An antibody Fv against an acyl carrier-related protein

The surface that this antibody covered was a largely hydrophobic patch, formed by two helical stretches and neighbouring loops, with a histidine on one side and an arginine on another. It belonged to the peptide maturation system acyl carrier-related protein of Ruminiclostridium cellobioparum.

The target sequence was: MKNILSRQSVNEKLSNIFINRFGLDLETVANEDFDRHLLGNVFRLAPRDLVYIYMDIEREFGVSIPDEAVTSGALATINGTIDLICSQLYKIEQDAV

The starting design was: VH: QVQLQESGPGLVKPSQTLSLTCTVSGGSTSGIFEFQSWIRQPPGKGLEWIGVINDSGYIAYSPSLKSRVSISWDTSKNQFSLKLSSVTPADTAVYYCARYEITFFLTSFQYWGQGTMVTVSS VL: QSALTQPPSVSGTPGQSVTISCAGANNDVGRFDYVSWYQQLPGTAPKLMIYKVSTRPSGIPDRFSGSKSGNTASLTISGLQAEDEADYYCASEEAQSETVFGTGTKLTVL

Predicted complex (target, then binder):
């Protein structure tokens, strides 16, 4: 399969999730803040917001997020979330071959 | 095994500050997706959530108690504390510390301390 | 701030099924998505029985089940046993509070 979503495409779809849930367009977020903890004082998300992001990612990208990815903190930052999505999409591409 | 233990005075006079500590023990090395909470129960009545703290700096309080409550975390001792100011006899309750992990989704308290009774009386 | 509404008491006989309801405020859009249930035996701390509406933690018997329809969640205890006699609480989010407990239900096993 040649059509793996680019990191930019993942970012754009993730931005739509953040717009829909929080009114936050990722294009307005400073690059240095992509590594800030989502529960911290910059984004101030609640624990329930991480659960909703997790569910939206599985639905919108057609991926299954491993429990160990959640417990290891992959969803703690925007960049960690993008990396996780890209990794899961790559696994799906490999399995389809 | 995660274990929680409340400690603090069992008797507090009206208008003073109630101060409790919860000690967390047993094996957890991840603090960023683990949430520590205080919950109270007046004698013969139901459970009332007080607030939550997380090691990332996240804190939230019950709207009804927000003006009088402070929760803090001491990572060096693996302890978190409750302070409730200007207490009245209505604050008499068993106080529980409890903990949830985000893999149990939302505020699903898997771990509870045994509770400590605090009486507010002259 | 409102507590989640539960019946004050329910009763059943051994072997029967009982259902305990938990209702959120009707105007809380999207805040009653996930419900947890707690059993509290006399003189003890609450114990998590159900989370995420219908999921049992490890060690909880499958005779405890949870469900949700609209703004009402239910805990069902089938094959009722004497040791099930306890207070039961639901918990969820409300518009004004991150966690709100239900008013509590005393289950009596006759």
């Amino acid at each position: 399969m040649k059509n793996i979503l680019s990191r930019q495409s993942v970012n754009e779809k993730l931005s739509n999730i953040f717009i829909n849930r929080f009114g936050l367009d990722l294009e307005t977020v400073a690059n240095e803040d992509f590594d800030r903890h989502l529960l911290g004082n910059v984004f101030r998300l609640a624990p329930r917001d991480l659960v909703y992001i997790y569910m939206d990612i599985e639905r919108e990208f057609g991926v299954s997020i491993p429990d160990e990815a959640v417990t290891s903190g992959a969803l703690a930052t925007i960049n960690g979330t993008i990396d996780l999505i890209c990794s899961q999409l790559y696994k799906i591409e490999q399995d389809a071959v | 095994q995660v274990q929680l233990q409340e400690s603090g005075p069992g008797l507090v006079k009206p208008s003073q500050t109630l101060s409790l500590t919860c000690t967390v023990s047993g094996g957890s090395t991840s603090g960023i997706f683990e949430f520590q909470s205080w919950i109270r129960q007046p004698p013969g009545k139901g459970l009332e959530w007080i607030g939550v703290i997380n090691d990332s700096g996240y804190i939230a309080y019950s709207p009804s108690l927000k003006s009088r409550v402070s929760i803090s975390w001491d990572t060096s001792k693996n302890q978190f504390s409750l302070k409730l100011s200007s207490v009245t006899p209505a604050d008499t309750a068993v106080y529980y510390c409890a903990r949830y992990e985000i893999t149990f989704f939302l505020t699903s308290f898997q771990y509870w301390g045994q509770g400590t009774m605090v009486t507010v009386s002259s | 701030q409102s507590a989640l509404t539960q019946p004050p008491s329910v009763s059943g006989t051994p072997g029967q099924s009982v259902t305990i309801s938990c209702a959120g405020a009707n105007n809380d859009v999207g805040r009653f998505d996930y419900v947890s249930w707690y059993q509290q035996l006399p003189g003890t701390a609450p114990k998590l029985m159900i989370y995420k509406v219908s999921t049992r933690p490890s060690g909880i018997p499958d005779r405890f089940s949870g469900s949700k329809s609209g703004n009402t969640a239910s805990l069902t205890i089938s094959g009722l046993q004497a040791e099930d006699e306890a207070d039961y609480y639901c918990a969820s989010e409300e518009a004004q509070s991150e966690t709100v407990f239900g008013t509590g239900t005393k289950l009596t096993v006759l």

Every structure and outcome here was a computational prediction, and none came from an assay. Heavy-chain residues carry H: and light-chain residues L:, numbered sequentially along each chain. Residues without a prefix, such as the histidine H37, belong to the target. Each variant was built on and compared with the best design so far, the template.

We began with H:F35->M in CDR-H1, where the phenylalanine lay against L39 and P47. Predicted binding moved in neither direction, and the template stayed. Methionine kept only P47, so a flexible hydrophobic side chain apparently sufficed.

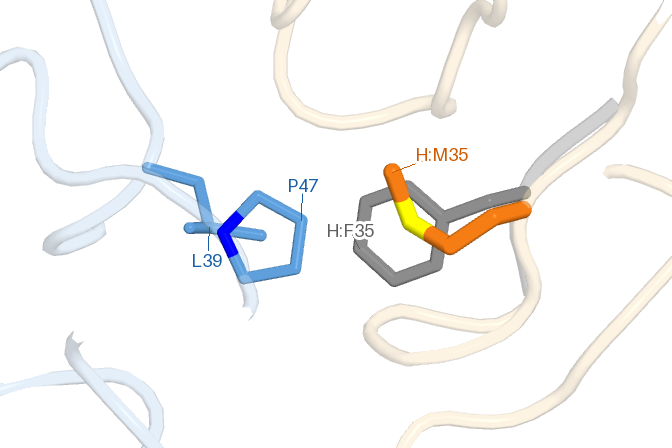
H:F35->M beside L39 and P47, with the old side chain gray, the new one orange and target residues blue. Here and below, any dashes link polar atoms that lie close in one sampled model; a bond that most other predictions lack is treated as absent in the text.

Next came H:T103->L in CDR-H3, replacing a threonine that touched V70 and T71. Applied to the template, it favored predicted binding and was carried forward. The pose shifted: leucine reached V51, Y54 and V70, while H:I32 gained L50 and L75. A longer, nonpolar side chain probably suited this greasy surface better.

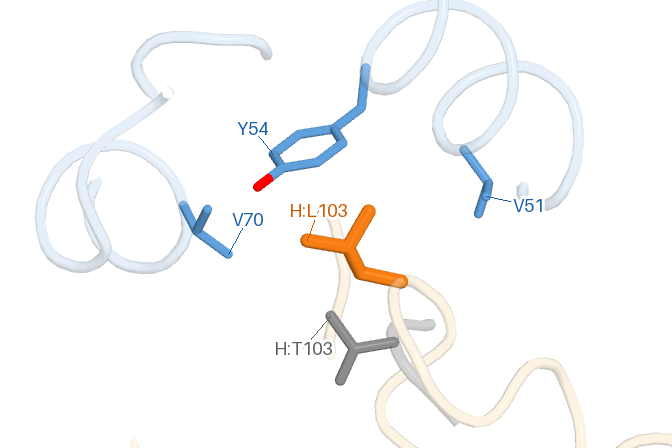
H:T103->L with V51, Y54 and V70, the old binder superimposed on the new pose.

H:F33->Y added a hydroxyl to a CDR-H1 ring that rested on L50, V70 and L75. The predicted effect was unfavorable, and the edit was dropped. Tyrosine lost L75, the pose moved, and H:L103 left V51 and Y54. A polar tip was likely hard to accommodate among these hydrocarbon side chains.

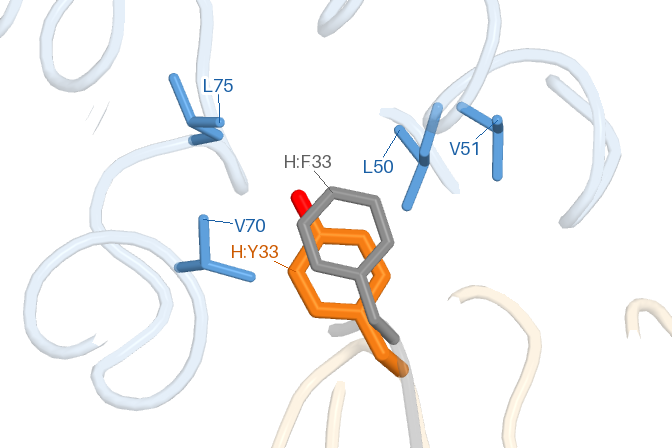
H:F33->Y among L50, V51, V70 and L75.

H:F35->W, at the ring touching P47, was paired with H:N54->Y, at a CDR-H2 residue with no stable contact. Relative to the template, the pair seemed to strongly disfavor complex formation and was discarded. No reliable pose emerged. Two enlarged side chains may have crowded the interface, but neither could be blamed individually.

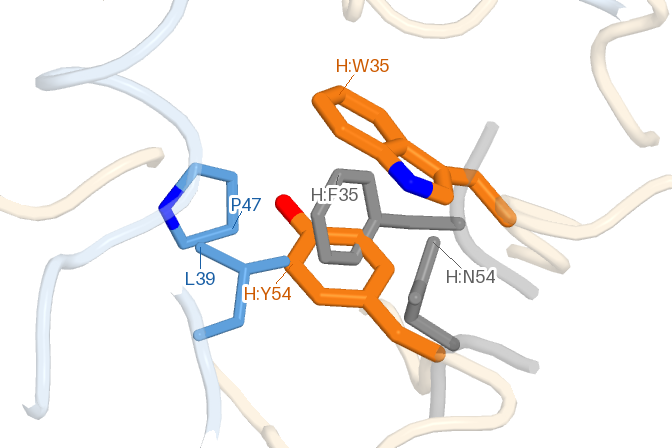
H:F35->W and H:N54->Y, shown with L39 and P47.

H:G57->E put a side chain on a CDR-H2 glycine that had no consistent contact. Predicted binding went upward, and this became the template. Glutamate settled against H37, H:I32 and H:F35 picked up L39, and H:S30 hydrogen-bonded to the T71 backbone. A carboxylate plausibly suited the polar histidine, although the modelled contact was simple packing.

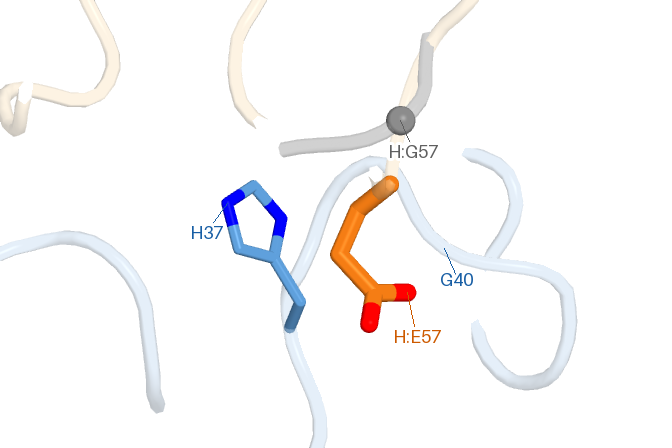
H:G57->E near H37 and G40.

We then combined H:F33->T with L:E94->G. The phenylalanine by now touched L50, Y54, V70 and L75, whereas the CDR-L3 glutamate held no lasting contact. Together, the edits disfavored predicted binding and were not kept. Threonine only grazed V70, glycine found no partner, and H:S28 and H:S30 lost their hydrogen bonds to T71. The missing ring was the likelier cause, though this variant did not isolate it.

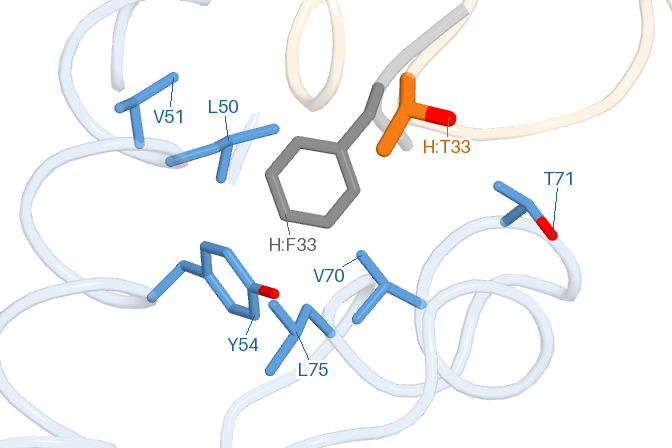
H:F33->T with L50, V51, Y54, V70, T71 and L75.

L:Y34->F removed the hydroxyl from a CDR-L1 tyrosine that just brushed R48. Its computed effect on binding was unfavorable, so the tyrosine stayed. Phenylalanine packed against R48, but the salt bridge from L:D33 to that arginine disappeared, and H:F33 lost Y54. The hydroxyl may have helped maintain a polar setting for the charge pair.

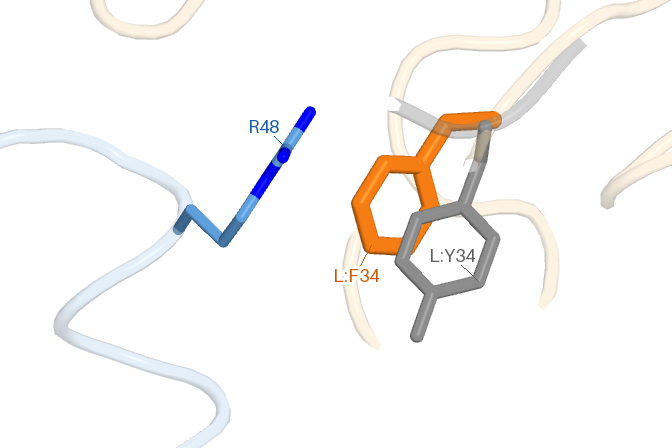
L:Y34->F beside R48.

H:F33->L exchanged the ring on L50, Y54, V70 and L75 for a smaller hydrophobic group. Compared with the template, it was predicted to strongly disfavor the complex and was rejected. Leucine held only L50 and V70, and both serine hydrogen bonds to T71 went again. Taken with tyrosine and threonine, this suggested that the site needed both the reach of a ring and a wholly nonpolar surface.

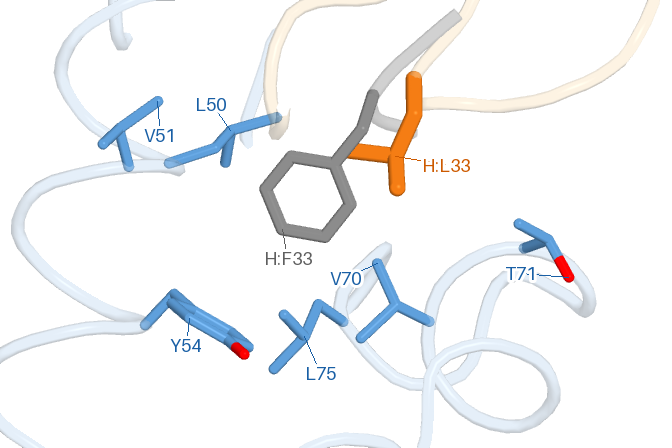
H:F33->L with L50, V51, Y54, V70, T71 and L75.

Next door, H:I32->F replaced an isoleucine nestled among H37, L38, L39, L50, L75 and A76. Predicted binding went sharply downward, and isoleucine remained. The ring gained G73 but gave up L38 and L39, and the serines again lost their bonds to T71. Its bulk probably kept CDR-H1 from seating as the compact, branched isoleucine had allowed.

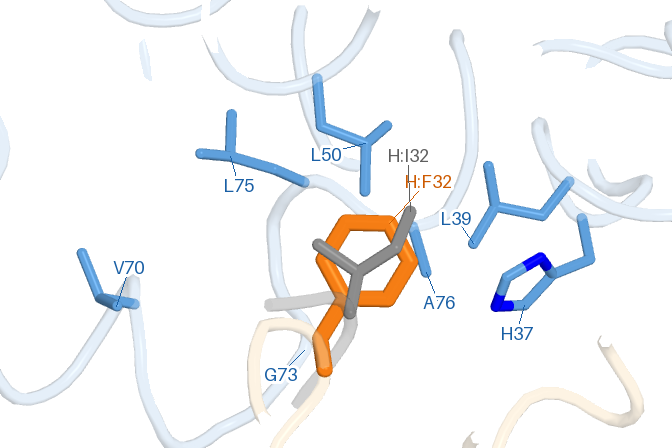
H:I32->F among H37, L39, L50, V70, G73, L75 and A76.

H:Y58->F concerned a CDR-H2 tyrosine lying on L39 and P47. On this template, the edit was predicted to be binding-neutral and was not adopted. Phenylalanine preserved both contacts, so the hydroxyl appeared dispensable.

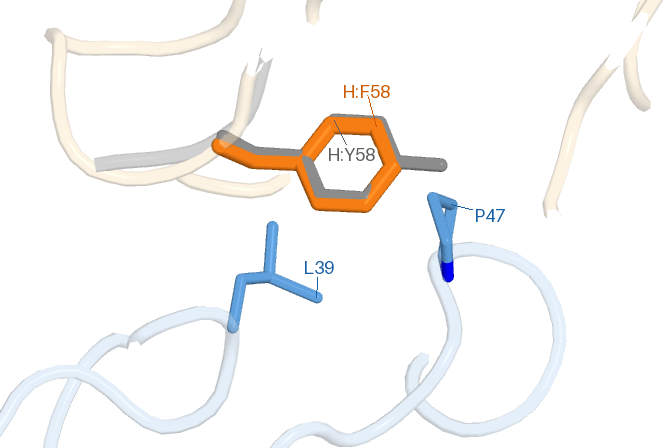
H:Y58->F beside L39 and P47.

H:Y58->S took the whole ring away from L39 and P47. The modelled effect was unfavorable, and the template stood. Serine made no stable contact, and although H:I59 moved onto those two residues, H:I32 lost H37 and L39. The two edits at this position pointed to the ring as the useful part.

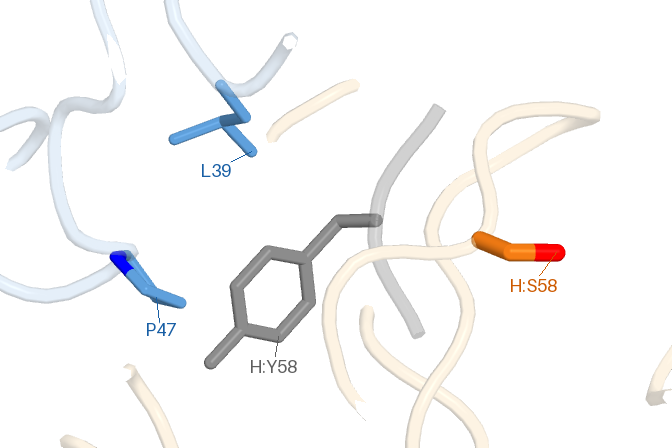
H:Y58->S with L39 and P47.

H:E57->L swapped the glutamate against H37 for a hydrocarbon side chain. Relative to the template, it seemed to strongly disfavor complex formation, so glutamate was retained. Leucine still touched H37, while the distant bridge between L:D33 and R48 was lost. The contacts did not explain so large a drop, but glutamate had now beaten both glycine and leucine, suggesting that its charge or polarity mattered.

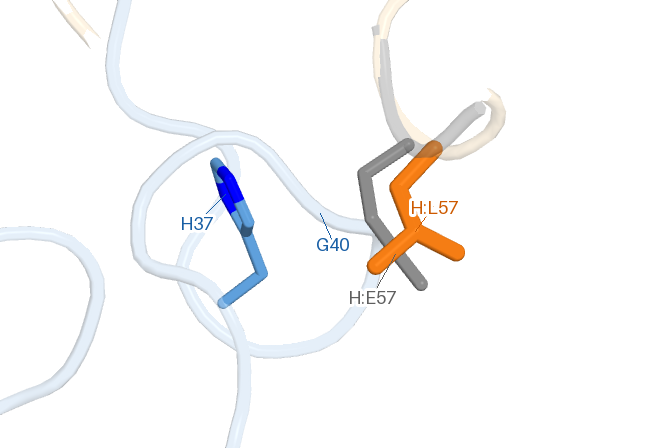
H:E57->L near H37 and G40.

H:L106->F in CDR-H3 came together with L:A95->Y in CDR-L3. The leucine had scarcely reached V51, and the alanine had no regular partner. Predicted binding rose, and both edits entered the template. Phenylalanine packed against R48 and V51, whereas tyrosine made no steady contact. An aromatic face can cover a valine while lying along an arginine, which offered a plausible reason, but neither edit was tried alone.

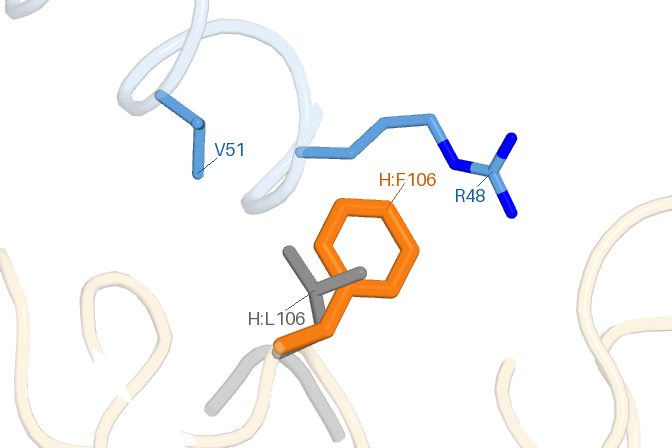
H:L106->F with R48 and V51.

Another variant joined H:D55->N, at a CDR-H2 aspartate skimming H37, with L:E93->F, at a CDR-L3 glutamate salt-bridged to R48. Applied to the template, these edits strongly disfavored predicted binding and were set aside. Asparagine still skimmed H37, but phenylalanine hardly met R48, and L:R31 lost its packing there. The broken salt bridge was the obvious suspect, although the pair also removed a negative charge near H37.

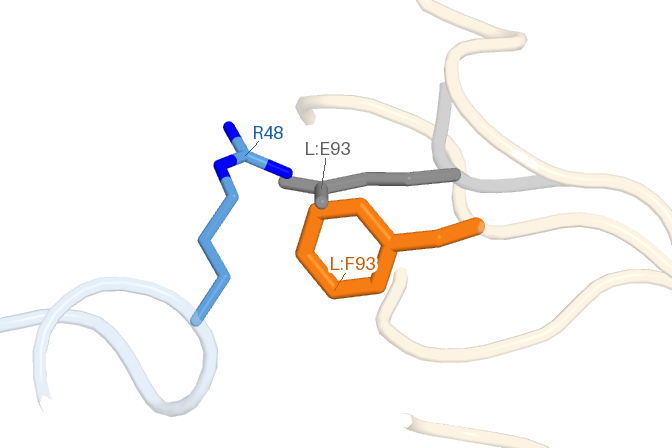
L:E93->F beside R48.

H:G31->S altered a CDR-H1 glycine whose backbone hydrogen-bonded to that of T71. The predicted effect was neutral, and glycine stayed. Serine bonded to the V70 backbone and touched T71, while H:S30 lost its bond to T71. One set of polar contacts seemed to have been traded for another of similar worth.

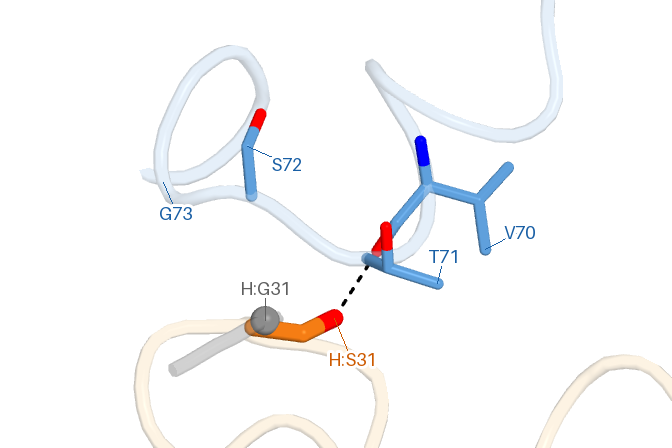
H:G31->S along V70, T71, S72 and G73.

H:G31->S was also tried with L:E94->G, again starting from the glycine bonded to T71 and the glutamate without a partner. Relative to the template, the pair seemed to leave complex formation unaffected and was not taken up. Serine made the same contacts as before, and the new glycine had none. L:E94 therefore looked unimportant, which strengthened the suspicion that H:F33->T had caused the earlier paired loss.

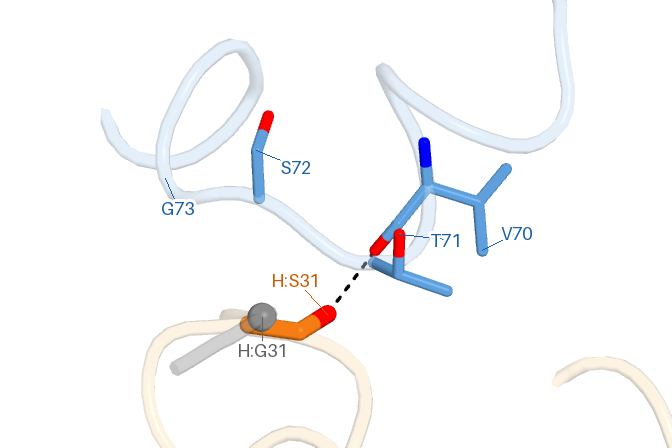
H:G31->S, from the paired variant, along V70, T71, S72 and G73.

The best design overall carried H:G57->E, H:T103->L, H:L106->F and L:A95->Y. It was predicted to bind far better than the starting design, and its interface was modelled with confidence.

Its sequence was: VH: QVQLQESGPGLVKPSQTLSLTCTVSGGSTSGIFEFQSWIRQPPGKGLEWIGVINDSEYIAYSPSLKSRVSISWDTSKNQFSLKLSSVTPADTAVYYCARYEILFFFTSFQYWGQGTMVTVSS VL: QSALTQPPSVSGTPGQSVTISCAGANNDVGRFDYVSWYQQLPGTAPKLMIYKVSTRPSGIPDRFSGSKSGNTASLTISGLQAEDEADYYCASEEYQSETVFGTGTKLTVL

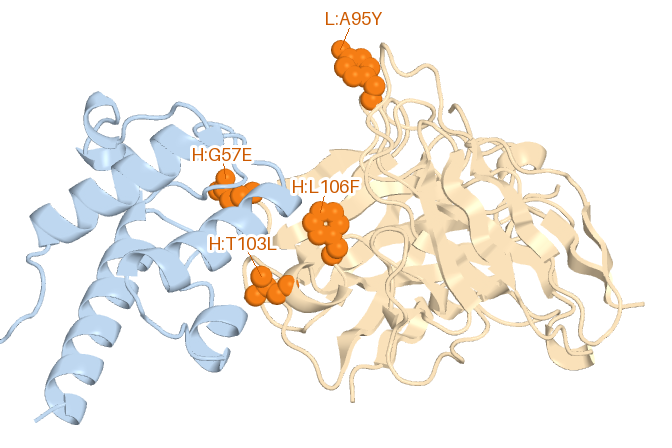
The final complex, with the target pale blue, the binder pale orange and side chains that differ from the start as orange spheres.

What, then, did this target want? The predictions favored a closely fitted hydrophobic core: isoleucine at H:32 and phenylalanine at H:33 over L50 and L75, and leucine at H:103 across V51, Y54 and V70. Over L39 and P47, they favored a ring at H:58, with or without a hydroxyl, and accepted phenylalanine or methionine at H:35. Phenylalanine at H:106, against R48 and V51, belonged to a favorable pair of edits.

Around that core, they favored polar partners: glutamate at H:57 beside H37, the acids L:D33 and L:E93 facing R48, tyrosine at L:34, and small CDR-H1 residues hydrogen-bonding to the backbone around T71. They argued against a bulky ring at H:32, a smaller or hydroxyl-bearing side chain at H:33, loss of the ring at H:58, and enlarging H:35 and H:54 together. They also argued against replacing the acid at H:57, and probably the one at L:93, with a hydrophobic side chain.